# Fitting a minibinder to a Nematocida UBC domain

The surface we are covering runs from a pair of strands, across loops that mix acidic, aromatic and proline side chains, to the side of a helix. It belongs to a UBC core domain-containing protein from Nematocida, and our 81-residue minibinder meets it with its third and fourth helices.

The target sequence: MNSEQRILQERENWRKDRPFGFVAKPQMRKDKTLDLFNWICTIPGPEGSPFFGQDLSLKIEFLSSYPTSPPVVKFVQNIFHPNVYNDGYICLDLLDHAWSPSLNIKTILLAVQTLLAEPNIDSPANVKAANLYTQKPGEYNSIAIKRLSVKRKASQIGQ

The starting binder: DEDASPEEIAEMIEEILDIAGVDAETRLRLRKILKRKRKSKRVKRLLRKYRFVKRSGYNEKQVALFKRHAHAVFEQLLAQE

In silico complex, binder last:
Amino acid sequence: MNSEQRILQERENWRKDRPFGFVAKPQMRKDKTLDLFNWICTIPGPEGSPFFGQDLSLKIEFLSSYPTSPPVVKFVQNIFHPNVYNDGYICLDLLDHAWSPSLNIKTILLAVQTLLAEPNIDSPANVKAANLYTQKPGEYNSIAIKRLSVKRKASQIGQ
Amino acid sequence: DEDASPEEIAEMIEEILDIAGVDAETRLRLRKILKRKRKSKRVKRLLRKYRFVKRSGYNEKQVALFKRHAHAVFEQLLAQE
Repeated sequence: MNSEQRILQERENWRKDRPFGFVAKPQMRKDKTLDLFNWICTIPGPEGSPFFGQDLSLKIEFLSSYPTSPPVVKFVQNIFHPNVYNDGYICLDLLDHAWSPSLNIKTILLAVQTLLAEPNIDSPANVKAANLYTQKPGEYNSIAIKRLSVKRKASQIGQ
Repeated sequence: DEDASPEEIAEMIEEILDIAGVDAETRLRLRKILKRKRKSKRVKRLLRKYRFVKRSGYNEKQVALFKRHAHAVFEQLLAQE
């Protein structure tokens, strides 16, 4: 099965078995054609995190070798988190050396949601966030909430 | 991992430093730190991510993600010295 056929199958499977509150769909190009290799997604912020009660937007870019290769996953919003780089890319082992072709969009989105509540502080993508998470959790929560309030209107347009 | 020889690890370290593209002075410091801490969780994870990038055939997107990770690891390691 080539990458396009696999992505189309995952789109169909998503319609049948999506987790409550999650959204995942291909983006529309400016010429109104569907971009199957670039998706816009929404994750409900998990309980036990400063993101609880928020809808978090992210983009998934599938590479031409998908599912042999993992997709590239990036938050659209300004996420302050130990495992999210300053430009929004996500540091998660499932997205590189722990990737398996048996993983799919649903598995990725659920893993990202868990990561938001359960940061990996041993090898952070954002050292400042990791230090605050461990040493000053109140300040960590405050900064994460404040930065999220500057979210872009793009998620509202992409509905 | 347990099977990699010191020579293999040294070669991976040089490739990681090449990919990350640090200045010559920083490279010398990082080479020493990475060799000394080669069995730590942080450096073992860096080596695993490097092996993934190599297996990907140095895919442009995977290299860019690896650079982000490598620089974050380097920042943390240099701060602890």

Every complex here is a computer model, so every binding outcome is a prediction rather than a measurement. Each mutant carries two replacements and is built from, and compared with, the best design so far.

## Along both contact helices

We begin on helix 4 with L65V and Q76F, and predicted affinity decreases sharply. The binder's L65 lies against the target's V72 and Y89, whereas the shorter valine reaches only Y89. Phenylalanine also gives up the contacts Q76 makes with the target's P124 and V127. Either loss could matter.

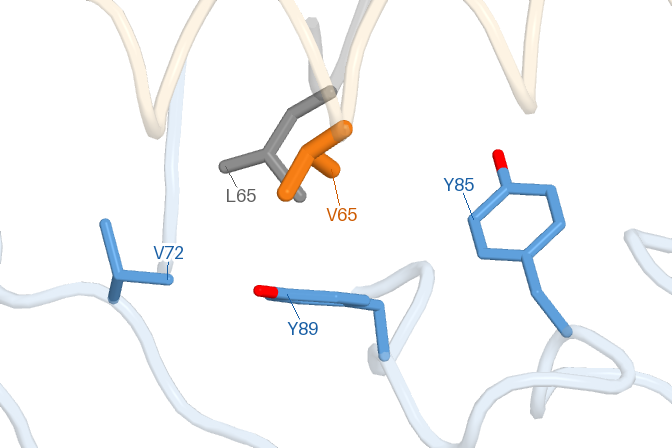
L65V beside V72, Y85 and Y89, with the old side chain gray, the new one orange and target residues blue. Here and below, any dashes link polar atoms that lie close in one sampled model; the text follows the consensus of the predictions, so the two can differ.

Next come R42M and K44Q on helix 3, and the modelled interface improves. Arginine only grazes the target's D122 and S123, while methionine settles against P124, a plausible partner for a nonpolar chain. Position 44 makes no lasting contact either way. Nearby, the binder's R45 trades its hydrogen bonds with S123 for one to the D122 backbone. We keep both replacements.

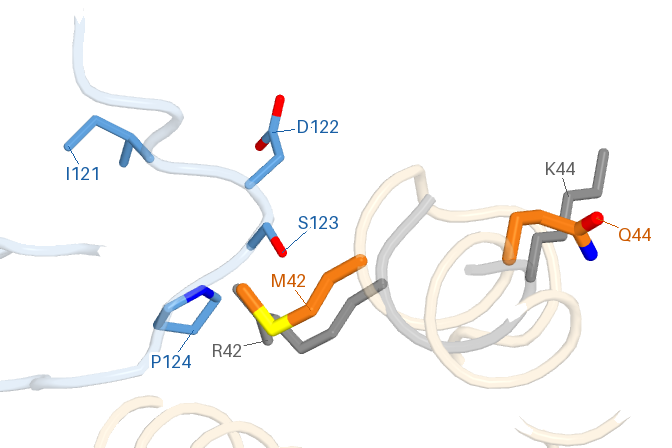
R42M and K44Q with the target's I121, D122, S123 and P124.

With K61Y and A72N, both on helix 4, the mutant ranks far lower, and no reliable binding arrangement emerges. The binder's K61 pairs with the target's E61 and lies along L63 and V72; tyrosine lacks that charge. Asparagine, meanwhile, adds polar bulk where alanine sits against the target's A125.

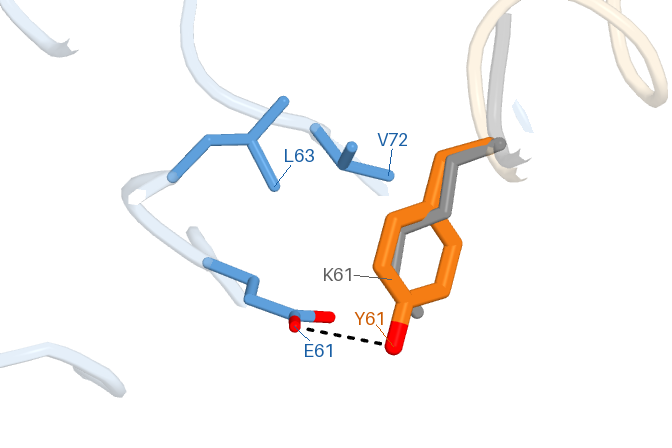
K61Y with the target's E61, L63 and V72.

R45H with K61I is predicted to diminish binding greatly. Histidine loses arginine's salt bridge to the target's D93 and its hydrogen bond to D122. Isoleucine keeps contact with V72 but lets go of E61 and L63. Two charge pairs vanish together, so we cannot assign the cost to either.

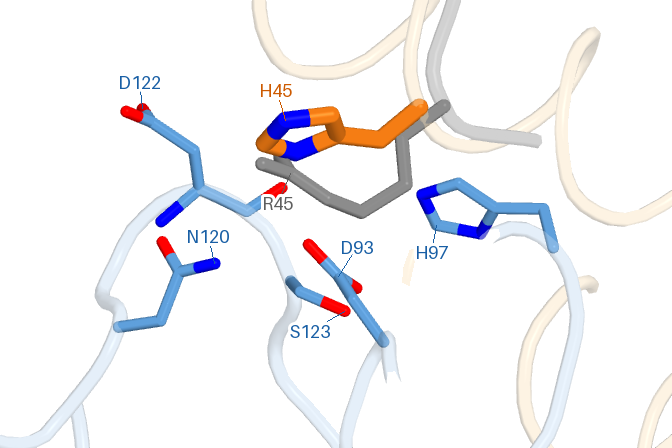
R45H with the target's D93, H97, N120, D122 and S123.

The modelled interface deteriorates badly with F52I and L65F, leaving the binder's placement uncertain. F52, on helix 3, rests against the target's P70, D96 and H97. Isoleucine may cover that patch poorly, while phenylalanine may crowd the space leucine fills beside V72 and Y89.

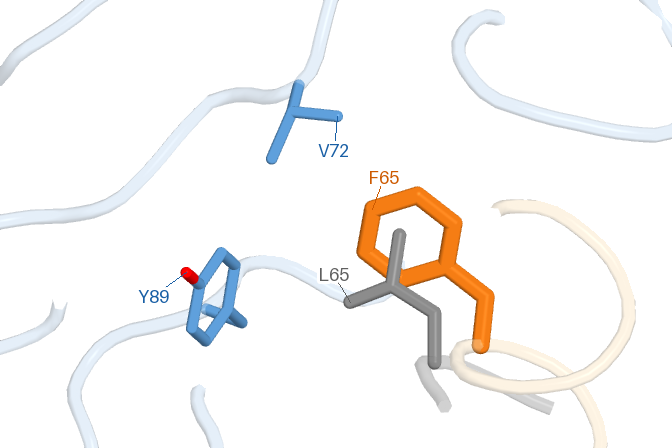
L65F with the target's V72 and Y89.

## The proline loop and the acidic loop

M42K and Q76K are predicted to be very harmful, and the complex cannot be modelled with confidence. Both binder positions touch the target's P124, and Q76 also touches V127. These nonpolar partners offer nothing to balance a lysine's charge, which may explain the result.

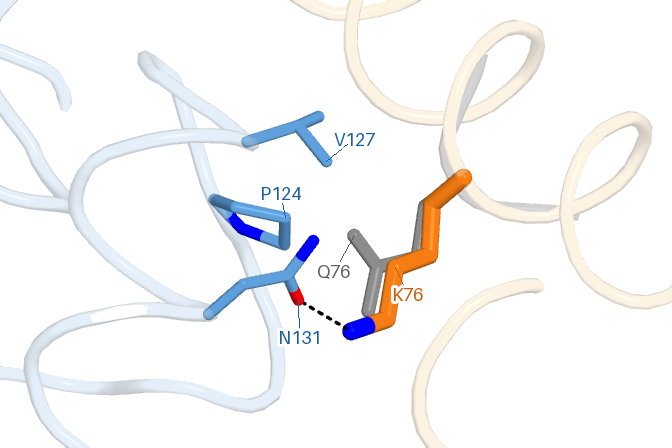
Q76K with the target's P124, V127 and N131.

Pairing R45K with E75F also ranks far lower, with no dependable bound structure. Lysine retains the positive charge that faces the target's D93, though with less reach. Phenylalanine replaces a helix 4 glutamate that touches the target's V127. The old contacts do not reveal which change is responsible.

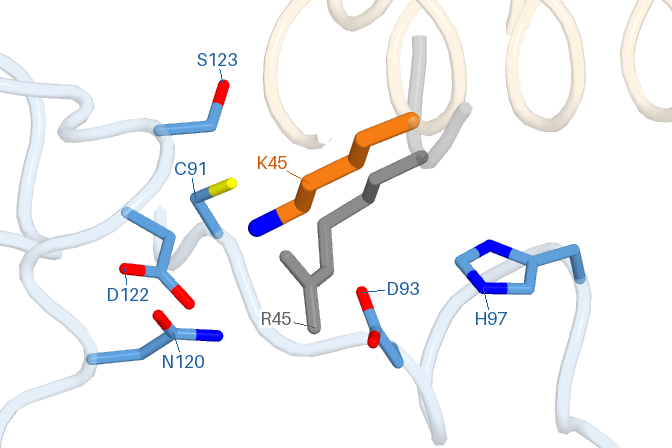
R45K with the target's C91, D93, H97, N120, D122 and S123.

For K49R with K61I, predicted affinity decreases steeply and the docking is again unresolved. K49, on helix 3, forms salt bridges with the target's D93 and D96, and arginine preserves its charge while changing its shape. Isoleucine once more removes the partner of E61, making it a suspect, though never tested alone.

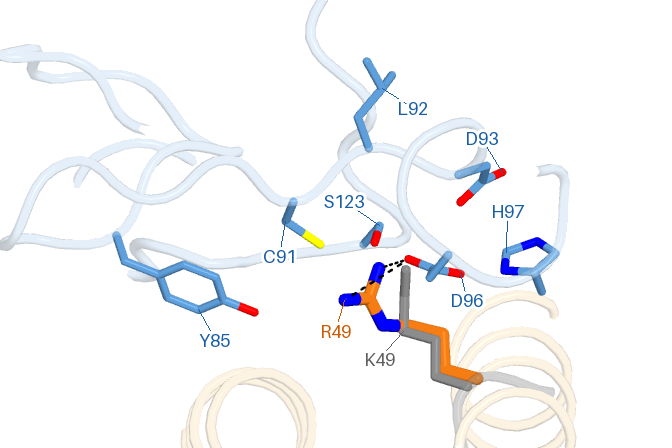
K49R with the target's Y85, C91, L92, D93, D96, H97 and S123.

R45T and Q76M together are predicted to boost binding. Methionine keeps glutamine's contacts with the target's P124 and V127 and adds A130, a nonpolar patch that suits it chemically. The binder's H69 and A72 now touch P124 too. Threonine scarcely reaches the target, and the salt bridges from both positions 45 and 49 to D93 disappear. Those bridges therefore look dispensable, and losing one probably does not by itself explain the earlier R45H mutant. This becomes the best design so far.

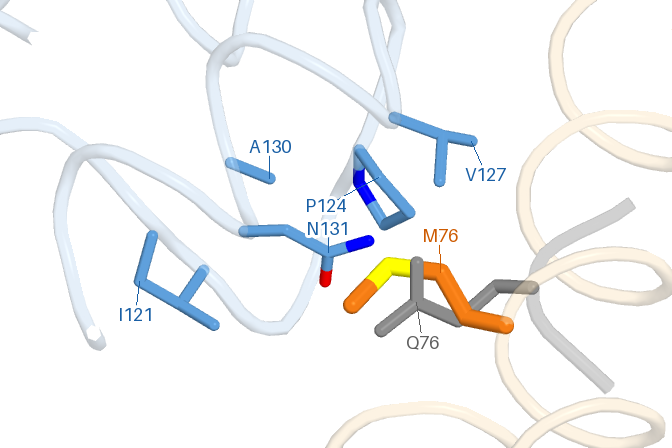
Q76M with the target's I121, P124, V127, A130 and N131.

## Helix 4 and its helix 3 neighbours

The mutant carrying R68M and M76F ranks lower. At position 68, methionine lies against the target's Y85 and Y89 but forfeits arginine's salt bridge to D87. At 76, phenylalanine loses A130, and the binder's H69 and A72 slip away from P124. The added nonpolar contact apparently cannot offset these losses.

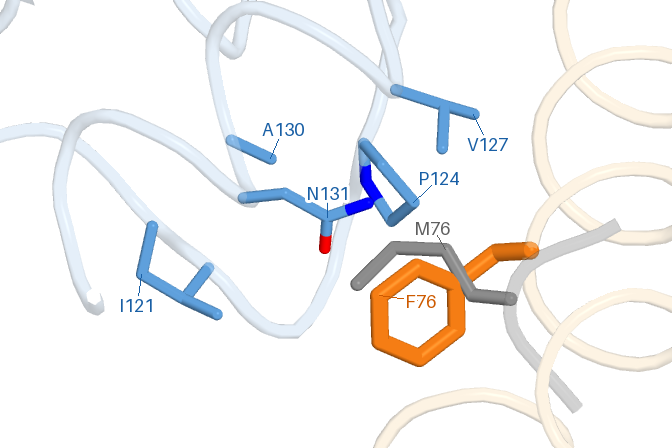
M76F with the target's I121, P124, V127, A130 and N131.

R48L with H69K is predicted to be harmful. Leucine, on helix 3, still touches the target's H97. Lysine gains hydrogen bonds to S123 but loses histidine's packing against P124 and its backbone hydrogen bond with Y85. The binder's M42, K49 and A72 also shed contacts, so new hydrogen bonds need not mean a better overall fit.

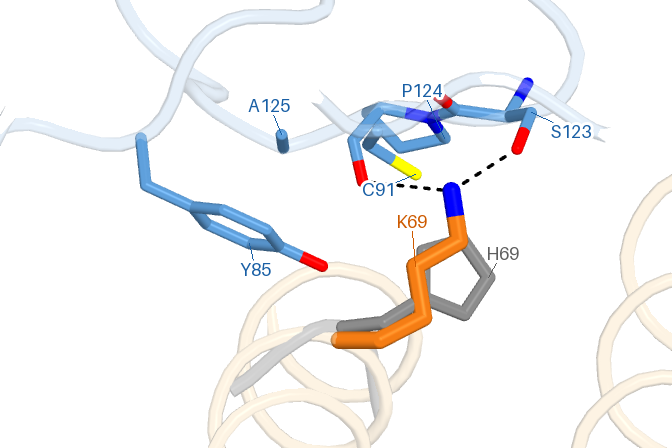
H69K with the target's Y85, C91, S123, P124 and A125.

With A72V and V73Y, predicted affinity decreases dramatically, and no trustworthy complex results. The binder's A72 sits against the target's P124 and A125, and its V73 against P124. Both replacements add bulk, which may hold helix 4 away from this loop.

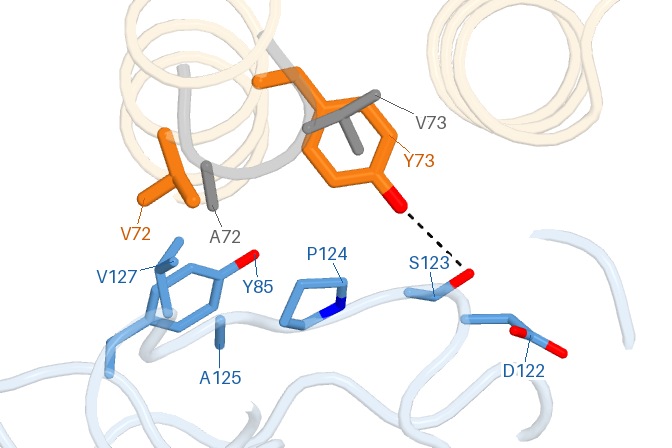
A72V and V73Y with the target's Y85, D122, S123, P124, A125 and V127.

R48I and F52V are predicted to diminish binding severely. Both new side chains touch the target's H97, but valine misses P70 and D96, which phenylalanine reaches. Farther along, the binder's K61 loses its salt bridge and L65 loses Y89. As with F52I, removing the broad ring may unsettle the interface.

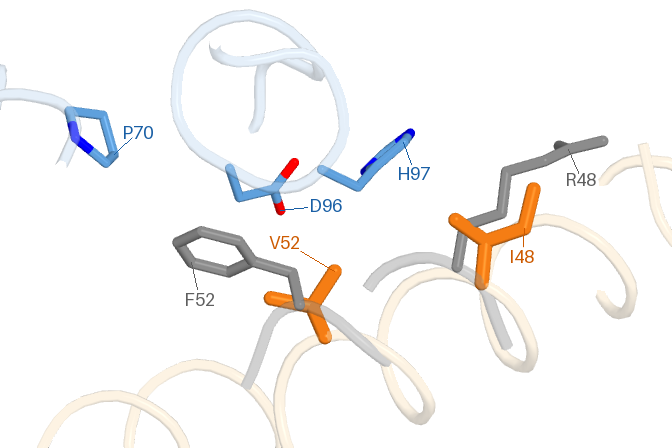
F52V and R48I with the target's P70, D96 and H97.

## Across the interface, from P70 to N131

Q62Y and A79Q, toward opposite ends of helix 4, are predicted to be helpful. Where Q62 only brushes the target's P70, tyrosine lays its ring against L63 and P70 and hydrogen-bonds to the P70 backbone. Glutamine reaches the target's N131 with a hydrogen bond that alanine's side chain cannot make. The binder's K61 and L65 regain V72, although M76 loses A130 and A72 loses P124. Either replacement could contribute, and both carry forward.

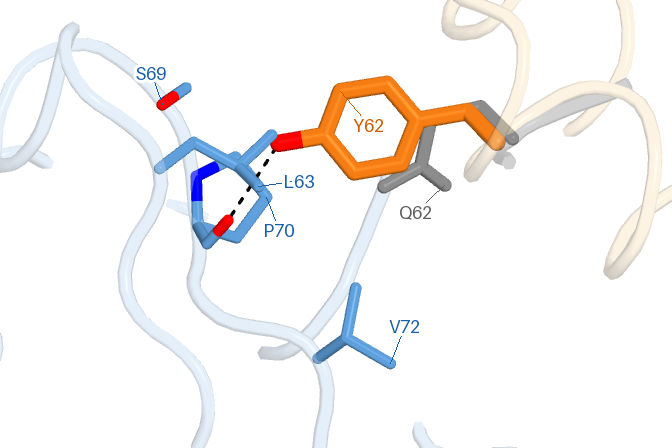
Q62Y with the target's L63, S69, P70 and V72.

R68Q with M76F is predicted to be harmless, ranking about the same. Glutamine stays against the target's Y85 and replaces the D87 salt bridge with a hydrogen bond. Phenylalanine holds V127 but loses P124. Since M76F is tolerated here, the earlier R68M mutant may have suffered from lacking a polar partner for D87, although the surrounding design differs. We retain R68 and M76.

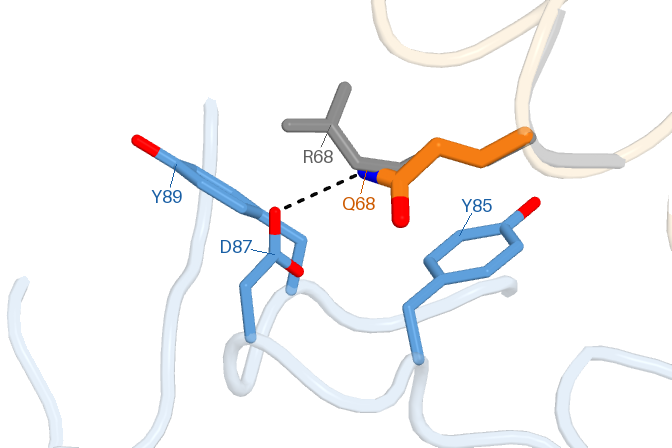
R68Q with the target's Y85, D87 and Y89.

With K49V and F52H, the modelled interface deteriorates drastically, and the binder finds no convincing position. Valine cannot reproduce lysine's salt bridge to the target's D96. Histidine keeps a ring at position 52, but a smaller, more polar one that may suit P70 and H97 less well.

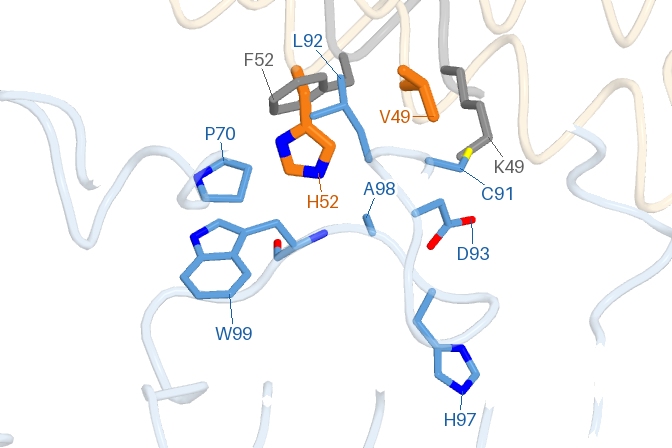
K49V and F52H with the target's P70, C91, L92, D93, H97, A98 and W99.

## What this surface asks of a binder

The best design overall combines R42M, K44Q, R45T, Q62Y, Q76M and A79Q. It ranks far higher than the start, and its interface is predicted with confidence.

Its sequence: DEDASPEEIAEMIEEILDIAGVDAETRLRLRKILKRKRKSKMVQTLLRKYRFVKRSGYNEKYVALFKRHAHAVFEMLLQQE

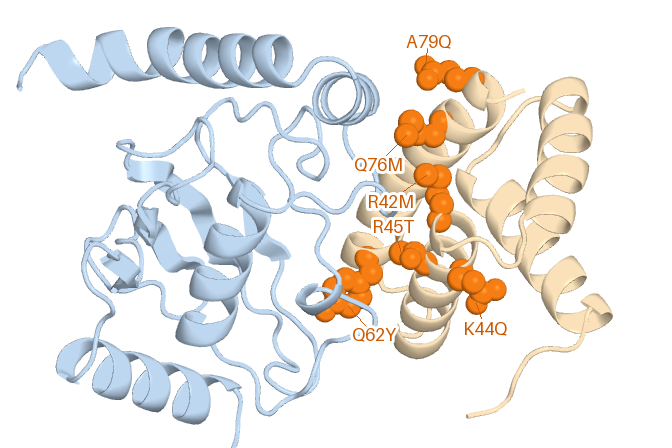
The final complex, with the target pale blue, the binder pale orange and side chains that differ from the start as orange spheres.

Because replacements come in pairs, our lessons about single positions are inferences. On helix 3, the predictions favor methionine at 42 against the target's P124, lysine at 49 facing D96, and phenylalanine at 52 spanning P70 and H97. Arginine at 48 also rests on H97, while a salt bridge to D93 appears optional.

On helix 4, they favor lysine at 61 for the target's E61, tyrosine at 62 over L63 and P70, and leucine at 65 against V72 and Y89. Position 68 seems to need a polar partner for D87, either arginine or glutamine. Histidine at 69 and compact residues at 72 and 73 fit the loop around P124. Methionine at 76 covers V127, and glutamine at 79 reaches N131.

The predictions discourage shrinking F52, resizing L65, removing the charge of K49 or K61, enlarging positions 72 and 73, and placing lysines at 42 and 76 beside the target's P124.